# Editing a nanobody against a MoaD/ThiS family protein

The starting design is a nanobody (VHH) that lays its CDR3 loop along a strand of the target, a MoaD/ThiS family protein from Sphingomonadaceae, with CDR2 beside the target's N-terminus.

Target sequence: MTEVQIELCGRLADQLGRQISAVVPDRGLAVEGLLATLSTTFPPLEVPIASGRIKVCVNDEIVSQDYVVQPQDEVALFPPVSGG

Starting nanobody: DVQLVESGGGLVQPGGSLRLSCAASGRTVSTLGMGWFRQAPGKAREFVVAINPLGFTSDAVSLEGRFTISRDNAKNTVYLQINSLRPEDTAVYYCASNELGPYIIPHSDKFFDYWGQGTLVTVSS

Backbone model:
């Protein structure tokens, strides 16, 4: 297990703060699993995550839910609407 | 219920070090997320460092690694080691706990349930 820093952007930062950390397996954790953990932990994320509206960037690239987040990855979450 | 009592604050010189203590009662600290926050006069409370039940830690990047949390389960106490103290570190330091489980370390104070009353650290030039 190791920690991964997660940046929260836009309105997510207003709701949850700009940064959190997640503990992931040393082999990595699929984005789907990371989002499930976040949804369980943070009620404001439940609906956006369930509807597939949260964009996940890893090392400045948008990734799919089957991407495996590794230790040392730079992860950012963006809200579904970027016009704010 | 969790009760948290901070101690160890005081007047220190720039470049010095200080260790703060947070004694917990009501719950075993090894089952909790524990964190340190600080509030300088006229500023919002800010995240310093936290530790989760598994012993993983996360600190505020802006603090450049000068702040370290540790845990002593036998004494039911967490510590904040502050090194290379600067005048801008002058603040009331708070200990806080959460029950978010072993996988997430929040940095926002709104996710911490129980709080101590704080201990003042003053860094004079």
């Amino acid at each position: 297990m190791t920690e991964v820093q997660i940046e929260l952007c836009g309105r997510l930062a207003d709701q949850l703060g700009r940064q959190i950390s997640a503990v992931v397996p040393d082999r990595g954790l699929a984005v789907e699993g990371l989002l499930a953990t976040l949804s369980t932990t943070f009620p404001p994320l439940e609906v956006p995550i369930a509807s597939g509206r949260i964009k996940v960037c890893v090392n400045d690239e948008i990734v799919s839910q089957d991407y495996v987040v590794q230790p040392q990855d730079e992860v950012a979450l963006f809200p579904p609407v970027s016009g704010g | 219920d969790v009760q948290l009592v901070e101690s160890g604050g005081g007047l220190v010189q720039p470049g010095g070090s200080l260790r703060l203590s947070c004694a917990a009662s009501g719950r075993t600290v090894s089952t909790l997320g524990m964190g340190w926050f600080r509030q300088a006069p006229g500023k919002a409370r800010e995240f310093v460092v936290a530790i989760n039940p598994l012993g993983f830690t996360s600190d505020a990047v802006s603090l450049e690694g000068r702040f370290t949390i540790s845990r002593d389960n036998a004494k039911n106490t967490v510590y904040l080691q502050i090194n290379s103290l600067r005048p801008e570190d002058t603040a009331v330091y708070y200990c806080a706990s959460n029950e978010l489980g072993p996988y997430i370390i929040p940095h926002s104070d709104k996710f911490f349930d129980y709080w101590g009353q704080g201990t003042l650290v003053t860094v004079s030039s």

Numbering is sequential along each chain, with no antibody scheme. In CDR3, Tyr103 and Ile105 form backbone-to-backbone hydrogen bonds with target Val23 and Ser21. The binder's Leu100, Ile104, Lys110 and Phe111 reach the neighbouring helices, while Phe56 and Ser58 make the CDR2 contacts.

Nothing here is measured in a lab: the structures are predicted, and each effect is judged by how the model rates the interface. Each step edits the best design so far, called the reference.

## Step 1: H107R/S108T

In CDR3, His107 lies against target Gln19 and Ile20 and hydrogen-bonds to the Gln19 backbone, while Ser108 grazes target Leu16 and Gly17. With H107R/S108T in place, predicted binding is weaker than for the reference. The variant has no reliable pose. The longer arginine may fit the histidine's place poorly, but the two edits' effects cannot be separated.

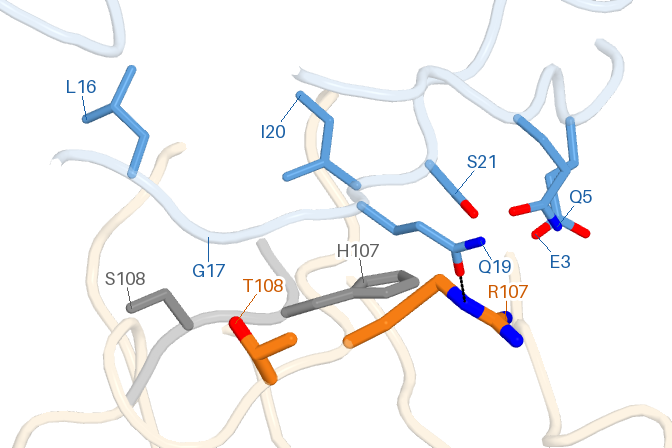
H107R/S108T near target Leu16, Gly17, Gln19 and Ile20, with old side chains in gray, new ones in orange and target residues in blue. Dashes in these pictures mark polar contacts in a single prediction; the text counts only contacts that most of the models share.

## Step 2: I104Y

The binder's Ile104 nestles between the target's strand and a helix, touching Ala22, Thr37, Thr41 and Phe42. The I104Y variant's computed affinity is lower than the reference's. The model cannot place it with confidence; a long, polar-tipped ring is probably too much for a site that accommodates isoleucine.

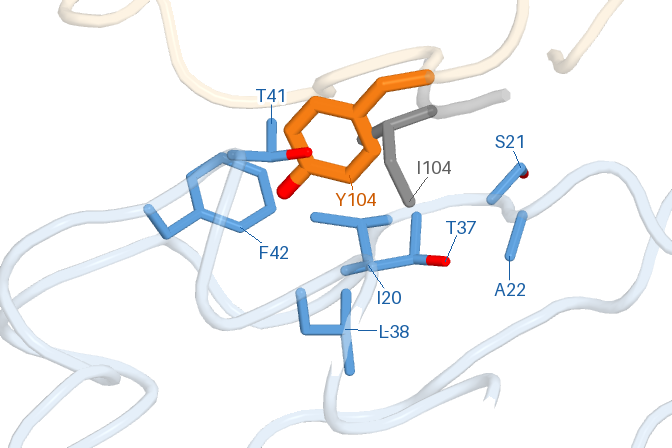
I104Y laid onto the reference pose, among target Ala22, Thr37, Thr41 and Phe42.

## Step 3: F111L

Phe111, late in CDR3, rests on the hydrophobic pair of target Leu16 and Phe42. Introducing F111L greatly increases predicted affinity, and the variant becomes the reference. Leucine keeps both contacts, although binder Lys110 loses its hydrogen bond to the target's Gln15 backbone. A smaller, more flexible side chain may fit this patch better than a rigid ring.

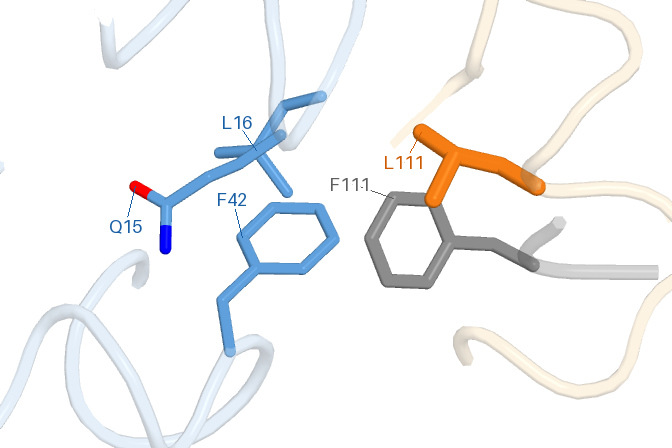
F111L beside target Gln15, Leu16 and Phe42.

## Step 4: L111D

Aspartate replaces the binder's new Leu111, which covers target Leu16 and Phe42. With L111D in place, modelled binding is far weaker than for the reference. No dependable pose emerges. The likely cost is stripping water from a charged group against nonpolar side chains that offer nothing in return.

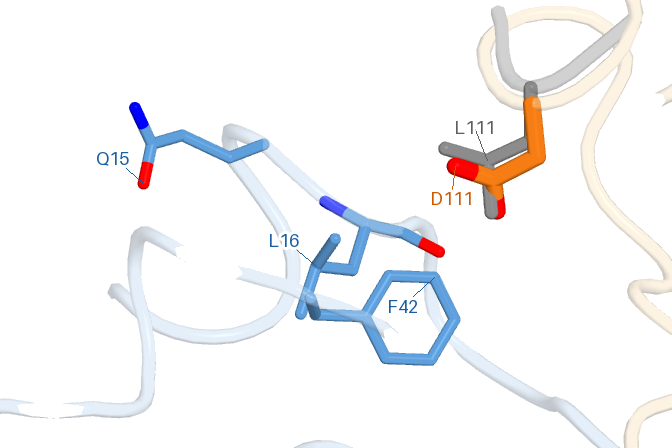
L111D with target Gln15, Leu16 and Phe42.

## Step 5: S108P

The binder's Ser108 only brushes target Leu16 and Gly17. The S108P variant's predicted affinity is much lower than the reference's. Its placement is uncertain. Proline restricts the backbone and removes an amide hydrogen, so it may distort CDR3 even from a position with little direct contact.

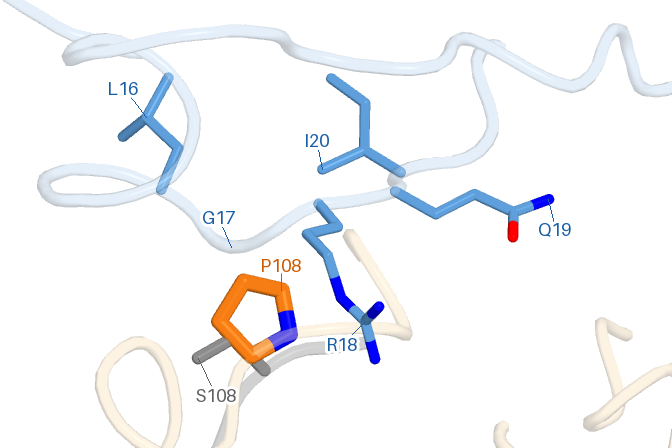
S108P laid onto the reference pose, along target Leu16 through Ile20.

## Step 6: S108P/L111G

The same proline replaces the lightly engaged Ser108, while glycine removes the Leu111 side chain from target Leu16 and Phe42. Introducing S108P/L111G sharply decreases computed affinity. The model finds no convincing arrangement. Glycine presumably leaves the hydrophobic patch uncovered, but proline alone already causes a large loss, so glycine's share is unknown.

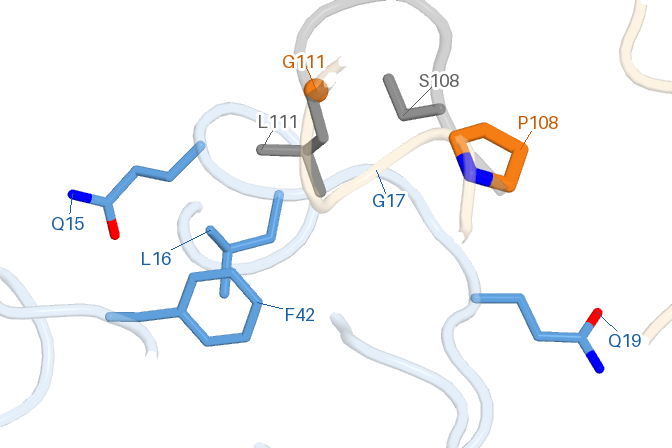
S108P/L111G laid onto the reference pose, near target Leu16, Gly17 and Phe42.

## Step 7: F56M

In the reference, Phe56 of CDR2 lies against target Met1, Thr2, Glu3 and Val23. With F56M in place, predicted binding is stronger, and the edit is carried forward. Methionine touches the same residues, while binder Ser58 gains a hydrogen bond to target Glu3 and binder Ile105 gains contact with target Val23. A flexible chain may let the nanobody settle more closely than the ring does.

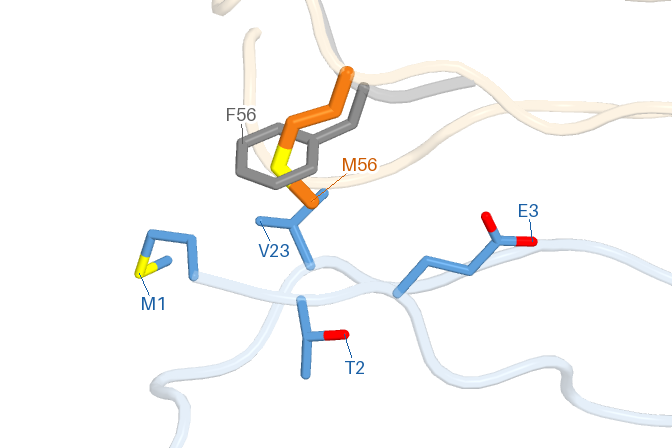
F56M against target Met1, Thr2, Glu3 and Val23.

## Step 8: M56Y

An aromatic ring returns where binder Met56 meets target Met1, Thr2, Glu3 and Val23. The M56Y variant's modelled affinity is lower than the reference's. Tyrosine retains only Met1 and Val23, and binder Ser58 loses its bond to Glu3. Together with the previous step, this suggests that rings fit the site less well.

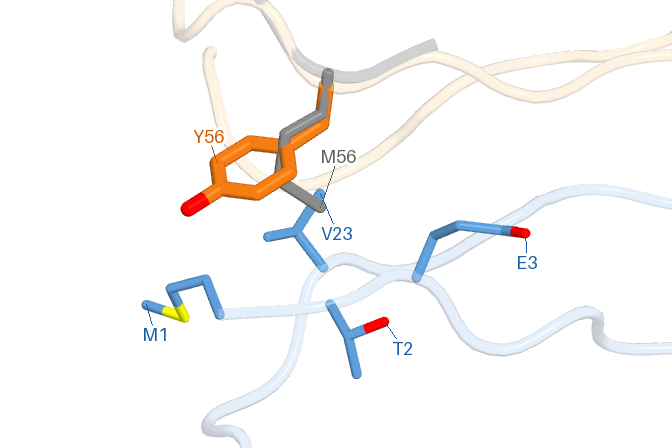
M56Y against target Met1, Thr2, Glu3 and Val23.

## Step 9: I105A

The binder's Ile105 pairs its backbone with target Ser21 and leans on target Val23. Introducing I105A greatly decreases predicted affinity. There is no trustworthy pose to inspect. Alanine can make the same backbone bond in principle, so the loss may reflect missing bulk or the removal of a beta-branched residue that favors an extended backbone.

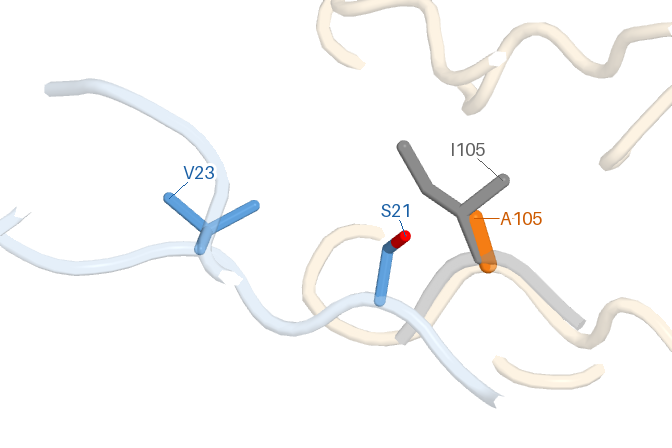
I105A next to target Ser21 and Val23.

## Step 10: S108K/L111S

Binder Ser108 now skims target Leu16, Gly17 and Gln19, and binder Leu111 still covers target Leu16 and Phe42. With S108K/L111S in place, computed binding is far weaker than for the reference. The pose is unresolved. A small polar serine is probably a poor substitute for leucine, though the lysine could also contribute.

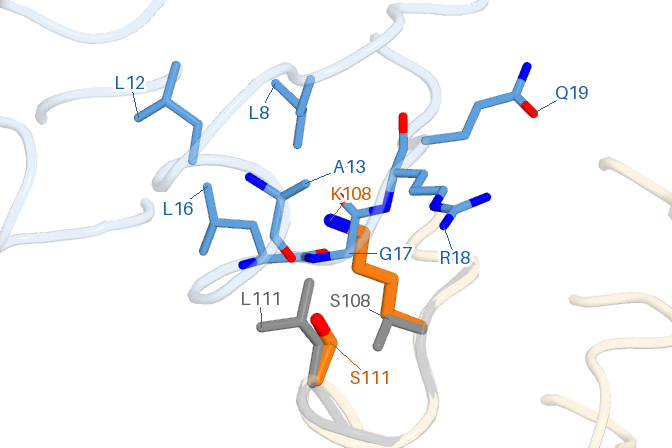
S108K/L111S laid onto the reference pose, near target Leu16, Gly17 and Gln19.

## Step 11: S58A

Ser58 in CDR2 hydrogen-bonds to target Glu3 and Ser21. The S58A variant's predicted affinity is higher than the reference's, so it takes over as reference. Alanine makes only faint contact with Ser21, and binder Ile105 loses its contact with target Val23. These contacts do not explain the gain. One possibility is that the serine's hydrogen bonds fail to repay the cost of taking its hydroxyl out of water.

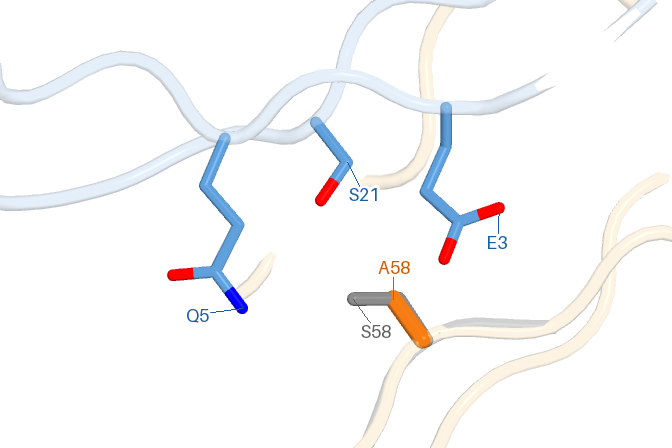
S58A facing target Glu3, Gln5 and Ser21.

## Step 12: L111N

Asparagine, a polar residue of roughly similar shape, replaces binder Leu111 over target Leu16 and Phe42. Introducing L111N sharply decreases modelled affinity. Asparagine hydrogen-bonds to the Leu16 backbone, and binder His107 gains a backbone bond with target Gln19, but the leucine's nonpolar packing is gone. The added bonds apparently cannot make up for it.

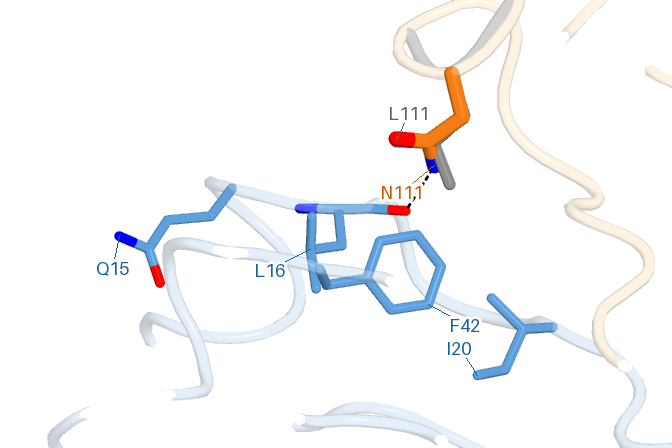
L111N among target Gln15, Leu16, Ile20 and Phe42.

## Step 13: A58G/L111Q

Binder Ala58 just reaches target Ser21, while binder Leu111 sits on target Leu16 and Phe42. With A58G/L111Q in place, predicted binding is much weaker than for the reference. The model gives no firm placement. The result fits the other polar replacements of Leu111, although extra CDR2 flexibility from glycine may play a part.

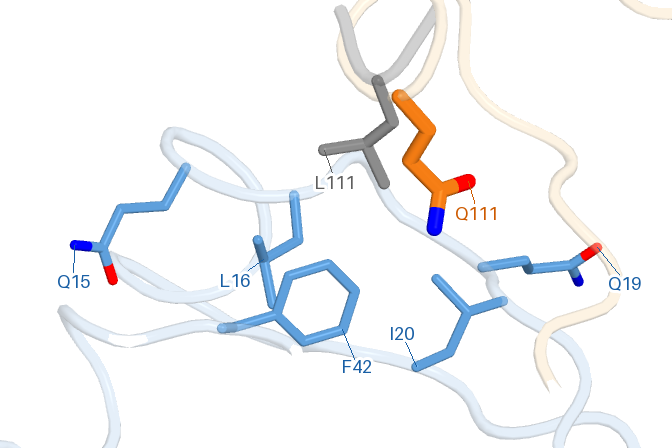
The L111Q edit laid onto the reference pose, near target Leu16, Ile20 and Phe42.

## Step 14: S108V

The binder's Ser108 has only glancing contact with target Leu16, Gly17 and Gln19. The S108V variant's computed affinity is lower than the reference's. Valine sits more fully against Gly17, so lost packing is no obvious explanation. As with proline, the loop may accommodate a conformationally restrictive residue less easily than serine.

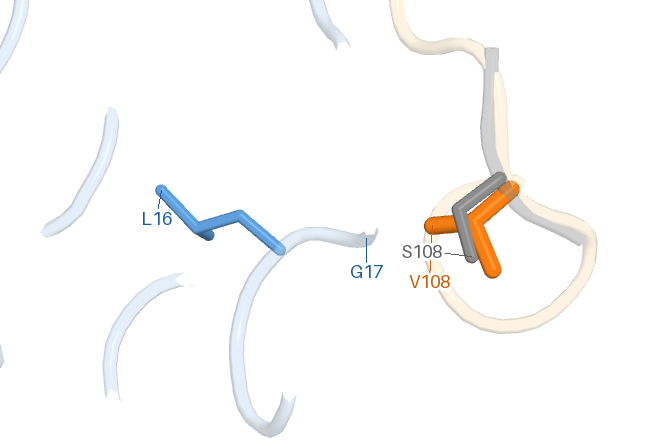
S108V beside target Leu16 and Gly17.

## Step 15: Y103L

Tyr103 in CDR3 touches target Met1 and Val23 and pairs with the Val23 backbone. Introducing Y103L leaves predicted affinity about unchanged, and the reference stays. Leucine keeps the backbone bond and the Val23 contact while exchanging Met1 for target Thr37. An aromatic ring seems dispensable here.

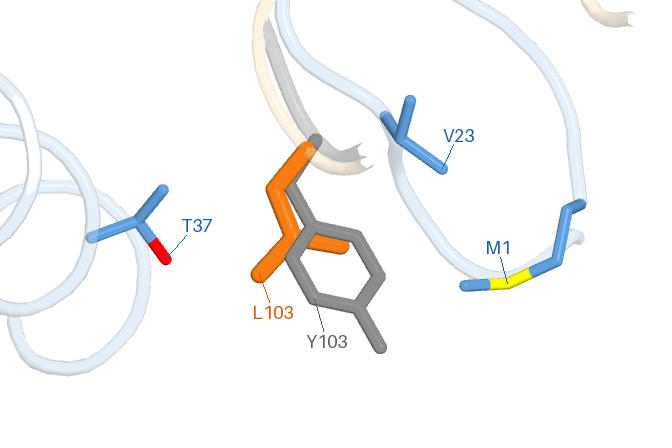
Y103L with target Met1, Val23 and Thr37.

## Step 16: I105V

In the current reference, binder Ile105 engages the target only through its backbone bond with Ser21. With I105V in place, modelled binding is weaker than for the reference. That bond persists, so the contacts do not explain the loss. Valine is also beta-branched, which suggests that isoleucine's extra bulk matters, perhaps by supporting the loop; alanine's larger loss agrees.

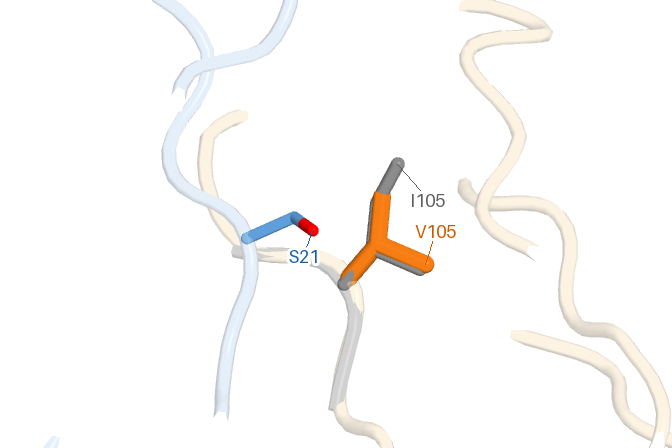
I105V opposite target Ser21.

## Step 17: Y103W

A larger ring replaces binder Tyr103, which lies on target Met1 and Val23 and bonds to the latter's backbone. The Y103W variant's predicted affinity is about the same as the reference's, and the reference is retained. Tryptophan preserves those contacts and adds target Thr37, while binder Ile104 picks up target Ile20. The backbone pairing, common to all three residues tried here, may matter more than side-chain size.

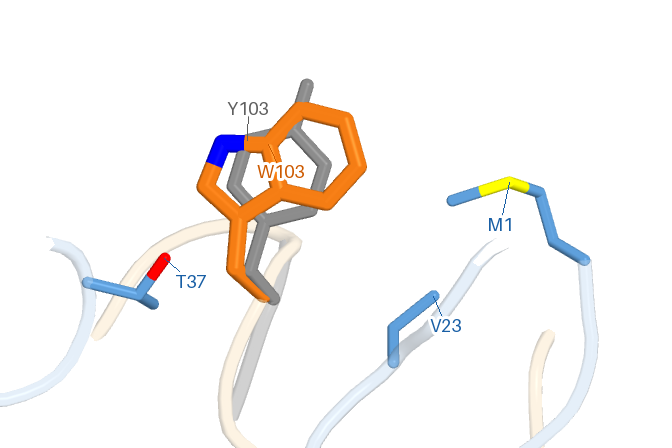
Y103W with target Met1, Val23 and Thr37.

## Step 18: M56I/Y103W

Isoleucine replaces binder Met56, which touches target Met1, Thr2, Glu3 and Val23, and tryptophan again replaces Tyr103 over target Met1 and Val23. Introducing M56I/Y103W increases computed affinity, and both edits are kept. Ile56 retains all of methionine's partners except Thr2, Trp103 again adds target Thr37, and binder Ala58 now rests against target Glu3. Because Y103W alone is neutral, the gain probably depends on M56I, by itself or in concert with tryptophan. A compact aliphatic side chain may fit snugly beside Met1 and Val23.

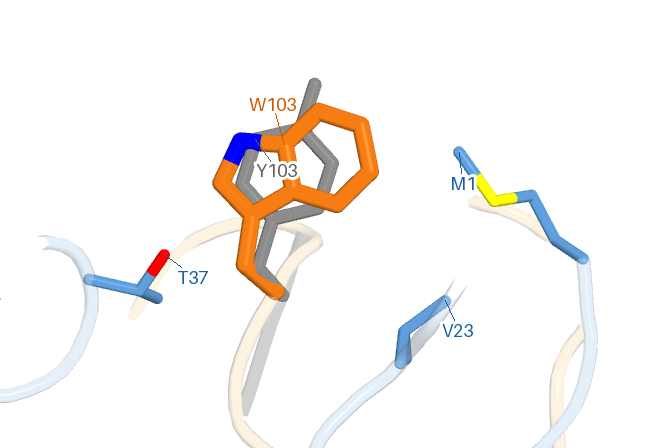
The Y103W edit of this pair, beside target Met1, Val23 and Thr37.

## The resulting design

The best design is that of step 18, carrying F56I/S58A/Y103W/F111L. It is predicted to bind far more strongly than the start, and its interface is modelled with confidence.

Final sequence: DVQLVESGGGLVQPGGSLRLSCAASGRTVSTLGMGWFRQAPGKAREFVVAINPLGITADAVSLEGRFTISRDNAKNTVYLQINSLRPEDTAVYYCASNELGPWIIPHSDKLFDYWGQGTLVTVSS

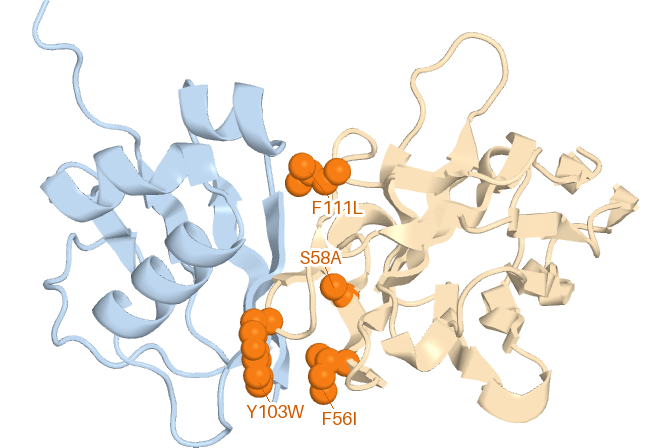
The final complex, with the target in pale blue, the binder in pale orange and the side chains that differ from the start as orange spheres.

## What this target wants from a binder

The predictions favor a CDR3 that pairs with the target's strand, through backbone bonds from binder positions 103 and 105 to target Val23 and Ser21, and covers the nonpolar surface alongside. Position 103 accepts tyrosine, leucine or tryptophan, whereas 105 prefers isoleucine to smaller residues. Isoleucine also does better than tyrosine at 104, between strand and helix.

The clearest preference is for leucine at binder position 111, over target Leu16 and Phe42. It far outperforms phenylalanine, and every variant with a polar residue, a charge or glycine there fares much worse. In CDR2, the predictions favor a nonaromatic hydrophobic residue at 56, against target Met1 and Val23, and alanine over serine at 58.

The binder's Asp59, Leu100, His107 and Lys110 also contact the target in the final model, but none is tested alone. Serine remains the preferred residue at 108, where proline and valine both lower predicted affinity. Overall, the predictions argue against restricting that part of the loop, placing rings at 56, 104 or 111, and trading hydrophobic packing for extra hydrogen bonds.